The target was a MaoC family dehydratase from a Chloroflexota bacterium.

Target sequence: MAYQYDELQEGAELPNEHRTPTTEKVVGFCDATGNAGPQFLDPEFAQEKMGLPGPIVPGNMKQGFLDQYLRRHFGRNQITRLQLNHRRPDVHNAEMTIGGEVTRTYEAEGRRMVDLEIHIDNPQGDRSVRGAATIAFD

Starting nanobody (VHH), numbered sequentially along the chain: QLQLVESGGGLVQAGGSMRLSCAASGFSFIFSMGWHRQAPGKQRELVAKIIYIVPFYDDSVKGRFTISRDNTKNTVYLQMNSLKVEDTAVYYCAARVWVDDEILEYWGQGTQVTVSS

Backbone model:
Amino acid sequence: MAYQYDELQEGAELPNEHRTPTTEKVVGFCDATGNAGPQFLDPEFAQEKMGLPGPIVPGNMKQGFLDQYLRRHFGRNQITRLQLNHRRPDVHNAEMTIGGEVTRTYEAEGRRMVDLEIHIDNPQGDRSVRGAATIAFD
Amino acid sequence: QLQLVESGGGLVQAGGSMRLSCAASGFSFIFSMGWHRQAPGKQRELVAKIIYIVPFYDDSVKGRFTISRDNTKNTVYLQMNSLKVEDTAVYYCAARVWVDDEILEYWGQGTQVTVSS
Repeated sequence: MAYQYDELQEGAELPNEHRTPTTEKVVGFCDATGNAGPQFLDPEFAQEKMGLPGPIVPGNMKQGFLDQYLRRHFGRNQITRLQLNHRRPDVHNAEMTIGGEVTRTYEAEGRRMVDLEIHIDNPQGDRSVRGAATIAFD
Repeated sequence: QLQLVESGGGLVQAGGSMRLSCAASGFSFIFSMGWHRQAPGKQRELVAKIIYIVPFYDDSVKGRFTISRDNTKNTVYLQMNSLKVEDTAVYYCAARVWVDDEILEYWGQGTQVTVSS
């Protein structure tokens, strides 16, 4: 169930969620979107040209995970801001931990607002994506 | 310079098996390789494709056909088992290639597969 505004306090941590971007899921995403660069699909290119341990998850796929995470917790309330910083690549088949924290609650222009910090952590505990979001309640 | 070379077609009895192969040369990165088929009077339709290591199949061939790729990633195979008369078609190898931030599509010349009852 999505949060009601009155349940949200500054400093509150949102529940962690886990996602594993399997090779099958990444390939399906690349096929569906046309975002099919060799860094996502070719281990030799990823290793030799980019120095990566293997093919990586597209940034817009990771943004989709964070959008879904926000939709699960805030329902149909409007996401008025979503800003992401992609800090590190994520490889296929590695479990991601998705989380967030309420950073501010306030009213603006007659609407009840929540600012959030959101993130994706890799299995080593490195923050591969950090973001900021704003939710507007009716 | 850029070539798709198909082999393995021919005549086979219903219930039989056949293996098609397609060798690609001159490409830098092949996003997708696969097979389409075209029966007389019908449009060309996807049979199977492979992207990286992940195969995709049309529902009409699931469980009967298997697409695979060799270690070089330049050759794909279509193993066709339990063949039916309705599998009769010209089979075309297709490759989708990433070039200069575009996906380009290349086709083989086609190979006839005829399944007799």

All structures, and whether each swap raised, lowered or preserved binding, were computed rather than measured.

## Variant 1: I51R

Once I51R was introduced, the predicted interaction with the target weakened sharply. In the starting design, the first baseline, I51 of CDR2 lay against the target's V27, D31 and L41. With arginine there, the binder could not be placed reliably. A long, charged side chain probably fitted poorly between the two hydrophobic residues, even with an aspartate nearby.

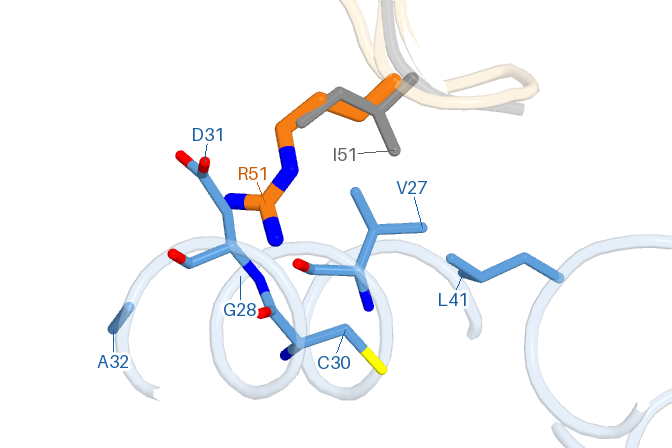
I51R laid onto the baseline's pose, with the old side chain gray, the new one orange and target residues, including V27, D31 and L41, blue. These views use one predicted model apiece and draw its polar contacts as dashes; some don't hold up in repeat predictions, and the text doesn't count them.

## Variant 2: F31R+Y52F

F31R+Y52F rendered the binder far less potent in predicted binding. F31 of CDR1 had rested on the target's A36 and L41, while Y52 of CDR2 covered its T23, V27, P43 and P55. No dependable binding mode emerged. Putting a charge on a nonpolar patch seemed more disruptive than removing a hydroxyl, but neither swap was tested alone.

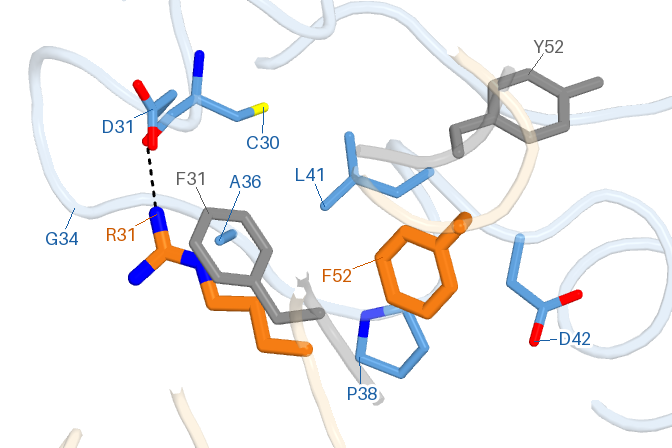
F31R+Y52F, with target residues including A36, P38 and L41.

## Variant 3: I53Y+V54N

For the modelled complex, I53Y+V54N was a strongly affinity-reducing change. Both CDR2 residues had leaned on a target helix, I53 at T23 and V54 at T23, E24 and V27. The variant's position on the target was uncertain. The bulk of tyrosine, the polarity of asparagine or both may have spoiled the fit against that helix.

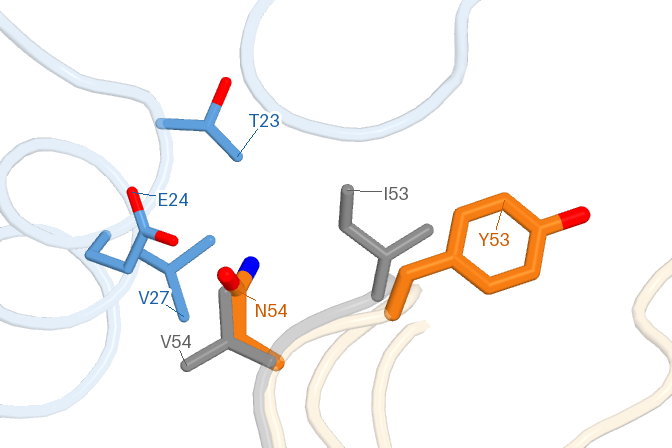
I53Y+V54N laid onto the baseline's pose, beside target residues T23, E24 and V27.

## Variant 4: V54A+R96Y

Consider V54A+R96Y. It badly hurt predicted binding and left no trustworthy model of the complex. Alanine shortened the side chain facing the target's T23, E24 and V27, while tyrosine removed the charge with which R96 of CDR3 had formed a salt bridge to the target's D31. Either loss could have been responsible.

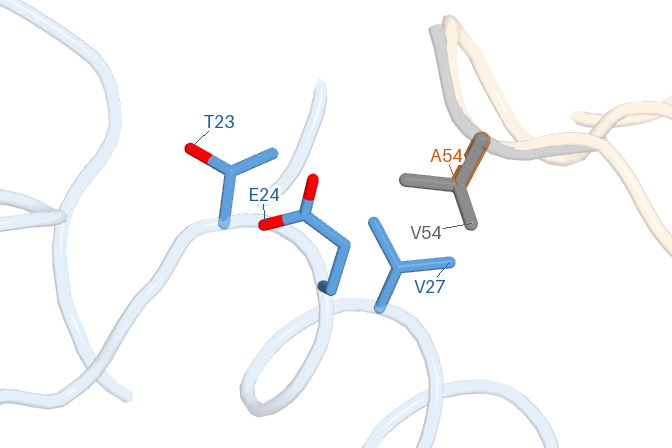
V54A laid onto the baseline's pose, beside target residues T23, E24 and V27.

## Variant 5: I51A

With I51A, the computed complex seemed much more loosely bound, and the binder had no well-defined placement. Alanine's single methyl group probably could not fill the space that isoleucine had occupied among the target's V27, D31 and L41. Together with I51R, this suggested that the position needed both nonpolar character and sufficient size.

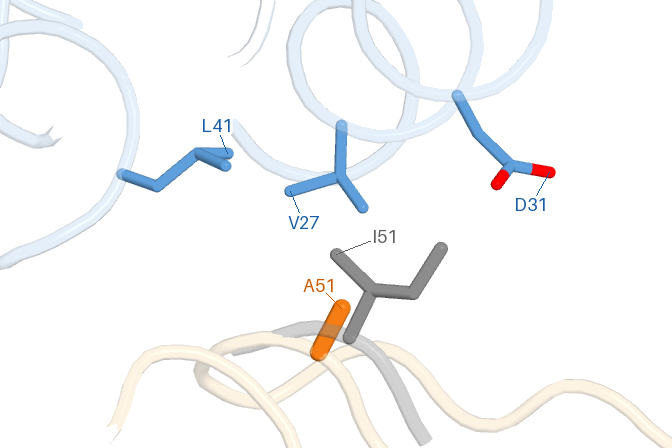
I51A, with target residues V27, D31 and L41.

## Variant 6: K49Q+W98Y

Set against the baseline, K49Q+W98Y underperformed by a wide margin in predicted binding. K49 of CDR2 had made a second salt bridge to the target's D31, and W98 of CDR3 had lain across its A36, G37 and P38. The swaps removed a charge and shrank a ring, but the resulting model was too uncertain to show which mattered.

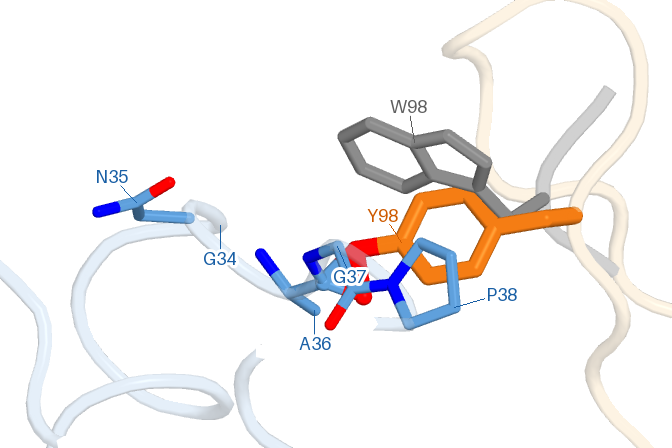
W98Y, with target residues G34 through P38.

## Variant 7: F29Y

Once F29Y was introduced, the predicted interaction strengthened. F29 of CDR1 had touched the target's P38 and D42, whereas tyrosine met its D42 and F45. The swap kept the aromatic ring and added a hydroxyl, which may have suited this partly polar surface, although no hydrogen bond appeared in this model. F29Y was carried into the new baseline.

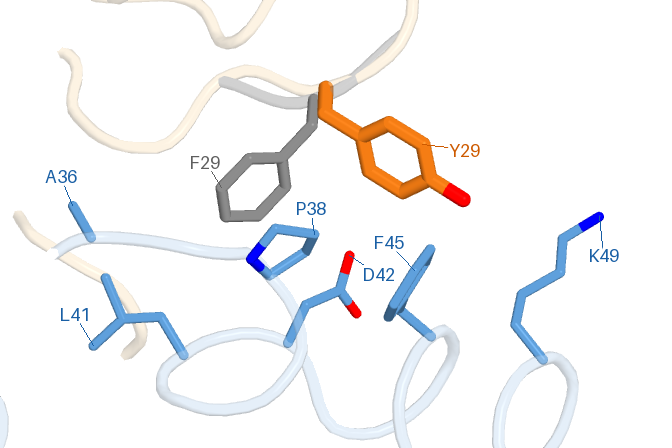
F29Y, with target residues including P38, D42 and F45.

## Variant 8: W98L

W98L rendered the binder much less potent in predicted binding, with no reliable docking arrangement. Tryptophan had spread its flat ring over the target's A36, G37 and P38. Such small residues leave the backbone accessible to a broad aromatic face, which the smaller, branched leucine probably could not replace. The baseline kept W98.

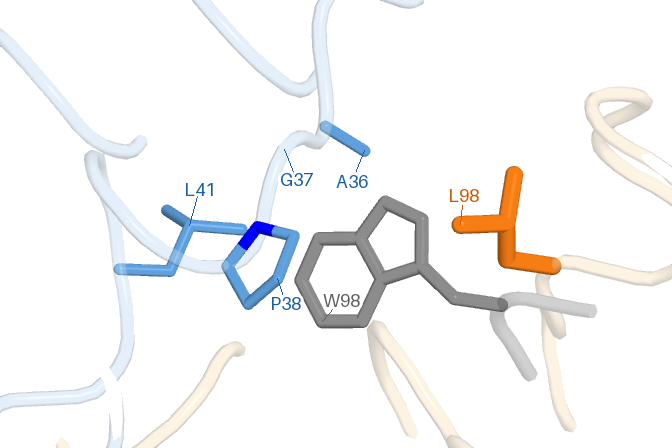
W98L, with target residues A36, G37, P38 and L41.

## Variant 9: K49Y+I53V

For the modelled complex, K49Y+I53V was an affinity-enhancing change. Y49 replaced lysine's salt bridge to the target's D31 with a hydrogen bond and packing against the same residue, while the shorter V53 only grazed the target's T23. Elsewhere, the binder's Y29 gained a hydrogen bond to the target backbone at A36 and contact with G37, and the binder's F31 reached the target's D31.

Tyrosine may have seated the binder more snugly while R96 still supplied a countercharge, though the two swaps were not separated. Both joined the baseline.

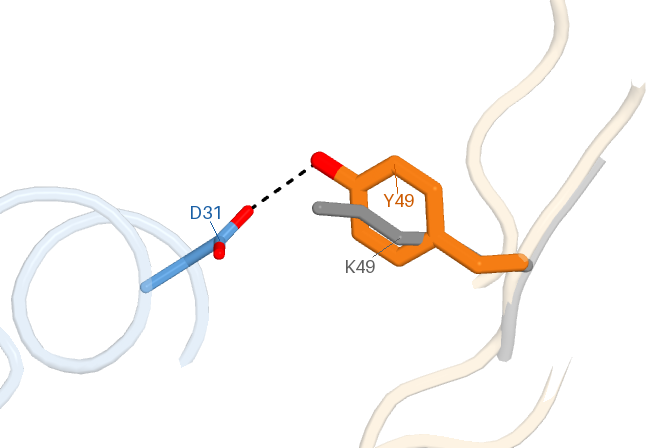
K49Y, with target residue D31.

## Variant 10: D101G+I103T

Next came D101G+I103T, both in CDR3. The pair helped predicted binding. Position 101 had no lasting contact with the target before or after. I103 had brushed the target's G34 and A36, T103 brushed only G34, and the binder's F31 lost its contact with the target's D31.

These contacts did not explain the gain, which might have reflected altered loop flexibility or charge. Both swaps were carried forward.

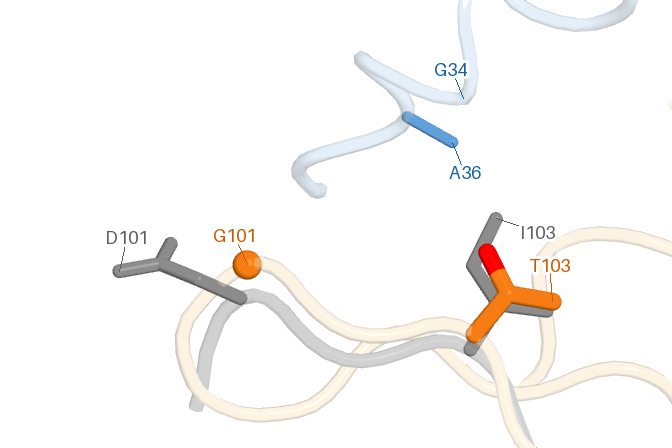
D101G+I103T, with target residues G34 and A36.

## Variant 11: F31Y+W98P

With F31Y+W98P, the computed complex seemed more loosely bound. Y31 kept phenylalanine's contacts with the target's A36 and L41. In the baseline, W98 now hydrogen-bonded to the target backbone at G34 as well as covering A36, G37 and P38. Proline retained only the A36 contact, and the binder's Y29 lost touch with the target's G37. This pointed toward W98P as the cause, without isolating it.

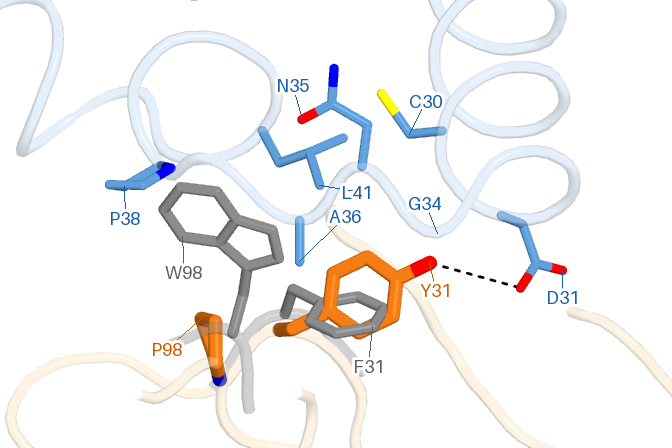
F31Y+W98P, with target residues including G34, A36, P38 and L41.

## Variant 12: W98G+G101D

Compared with the baseline, W98G+G101D fell far behind in predicted binding. Glycine lost tryptophan's hydrogen bond and packing, keeping just a glancing contact with the target's A36. The restored D101 again made no stable contact. The missing ring was the likelier explanation, although undoing D101G may also have contributed.

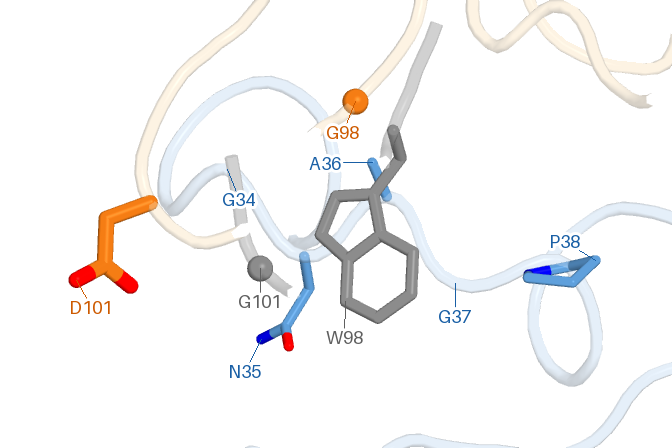
W98G+G101D, with target residues G34 through P38.

## Variant 13: I51Y+V54I

Once I51Y+V54I was introduced, the predicted interaction weakened greatly, and the binder's placement became uncertain. I51 and V54 had both pressed on the target's V27, and both swaps added bulk. Crowding against that helix was a plausible cause, but the share of each swap remained unknown.

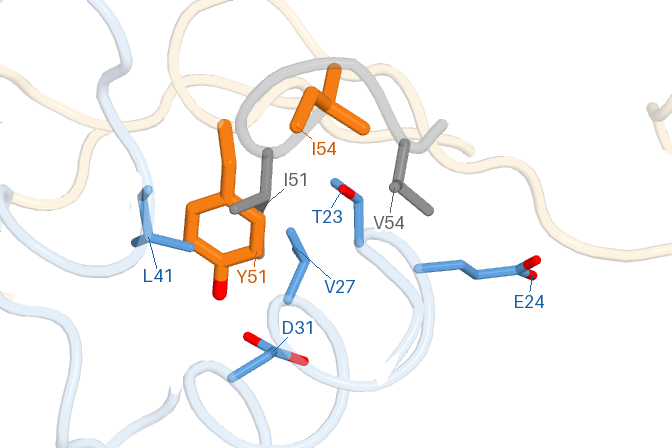
I51Y+V54I, with target residues T23, E24, V27, D31 and L41.

## Variant 14: Y52R+F56L

Y52R+F56L rendered the binder far less potent in predicted binding and yielded no convincing bound structure. In the baseline, Y52 touched the target's T23, V27, P43, P55 and H92, while F56, also in CDR2, rested on the target's V27. Replacing both rings, one with a charged side chain, probably stripped away much of the packing there.

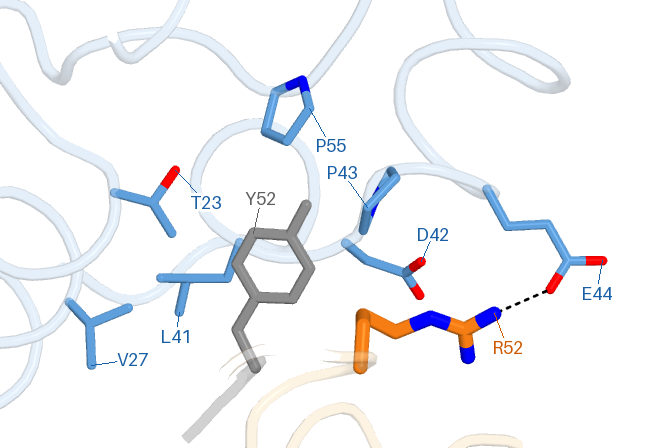
Y52R, with target residues including T23, V27, P43 and P55.

## Variant 15: Y52N

For the modelled complex, Y52N was a strongly affinity-reducing change. Asparagine made a hydrogen bond to the target backbone at L41 but gave up all of tyrosine's packing. The binder's W98 also shifted its contacts, gaining packing on the target's G34 and N35 while losing P38 and the G34 hydrogen bond. One new polar bond apparently could not make up for a large, well-fitted ring.

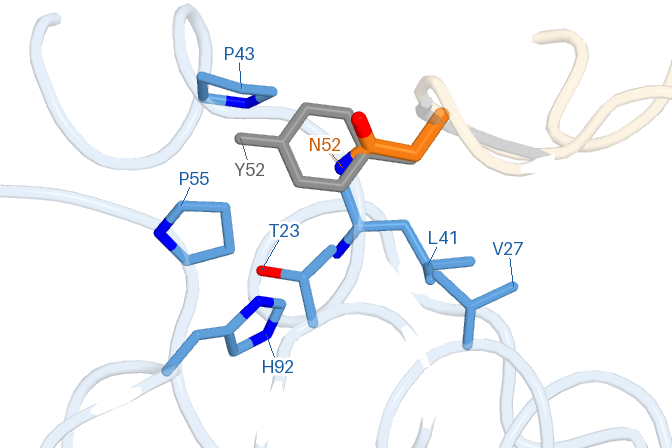
Y52N, with target residues T23, V27, L41, P43, P55 and H92.

## Variant 16: F56R

Now consider F56R. It hurt predicted binding. Phenylalanine had sat against the target's V27, whereas arginine merely skimmed its E24 and G28, forming no salt bridge with the glutamate. The binder's Y52 also lost contact with the target's V27, so poorer coverage of that hydrophobic side chain probably accounted for the decline.

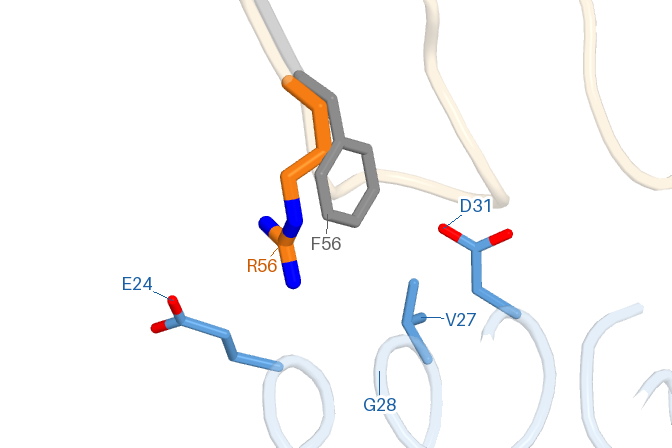
F56R, with target residues E24, V27, G28 and D31.

## Variant 17: W98Y

With W98Y, the computed complex seemed about as tightly bound as the baseline. Tyrosine lay along the target's G34, N35, A36 and G37, without tryptophan's P38 contact or G34 hydrogen bond. An aromatic face therefore appeared to matter more than that bond. This also cast suspicion on K49Q in variant 6, although the baseline had changed since then. W98 was retained.

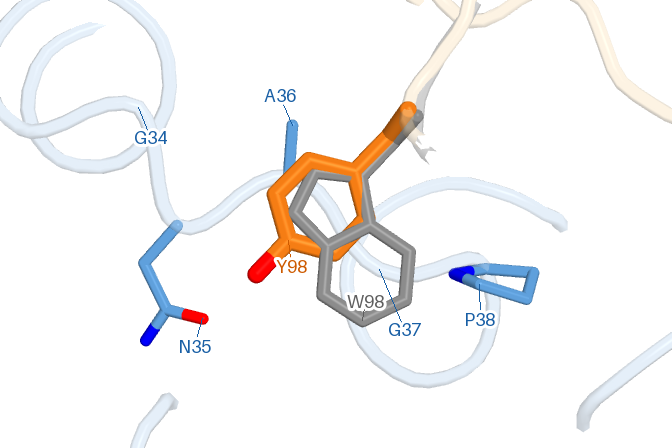
W98Y, with target residues G34 through P38.

## The best design and what the target favored

The best design carried F29Y+K49Y+I53V+D101G+I103T. Its interface was modelled with confidence, and it was predicted to bind far better than the start.

Final sequence: QLQLVESGGGLVQAGGSMRLSCAASGFSYIFSMGWHRQAPGKQRELVAYIIYVVPFYDDSVKGRFTISRDNTKNTVYLQMNSLKVEDTAVYYCAARVWVDGETLEYWGQGTQVTVSS

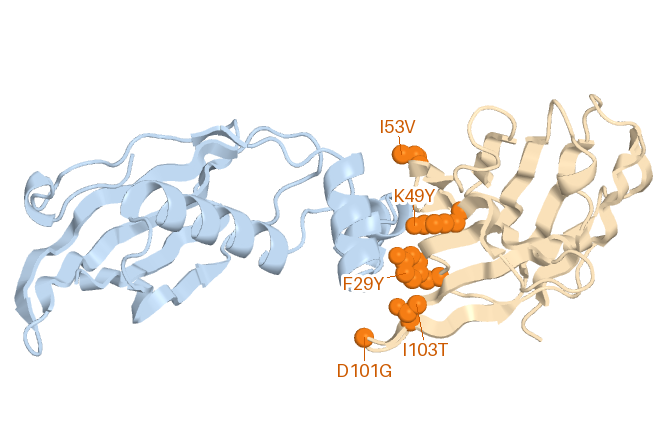
The whole final complex, with the target pale blue, the binder pale orange and side chains that differ from the start as orange spheres.

The predictions favored close nonpolar packing by CDR2 around the target's V27. This meant a medium-sized aliphatic residue at binder position 51, where alanine and arginine both fared badly, and aromatic rings at 52 and 56. V54 completed the patch, though it was only ever changed alongside another residue. At the target's D31, the favored arrangement paired a salt bridge from the binder's R96 with a hydrogen bond and packing from its Y49.

Along the target's stretch from G34 to L41, the predictions favored aromatic binder residues: tyrosine at 29, which could hydrogen-bond to the backbone, phenylalanine at 31, and tryptophan or tyrosine at 98. The binder's V53, G101 and T103 arrived in favorable pairs but made little or no contact, so their individual value remained unclear.

The changes to avoid, by these predictions, were arginine in place of nonpolar packing residues, a nonaromatic side chain at 52 or 98, and added bulk at 51 and 54 together.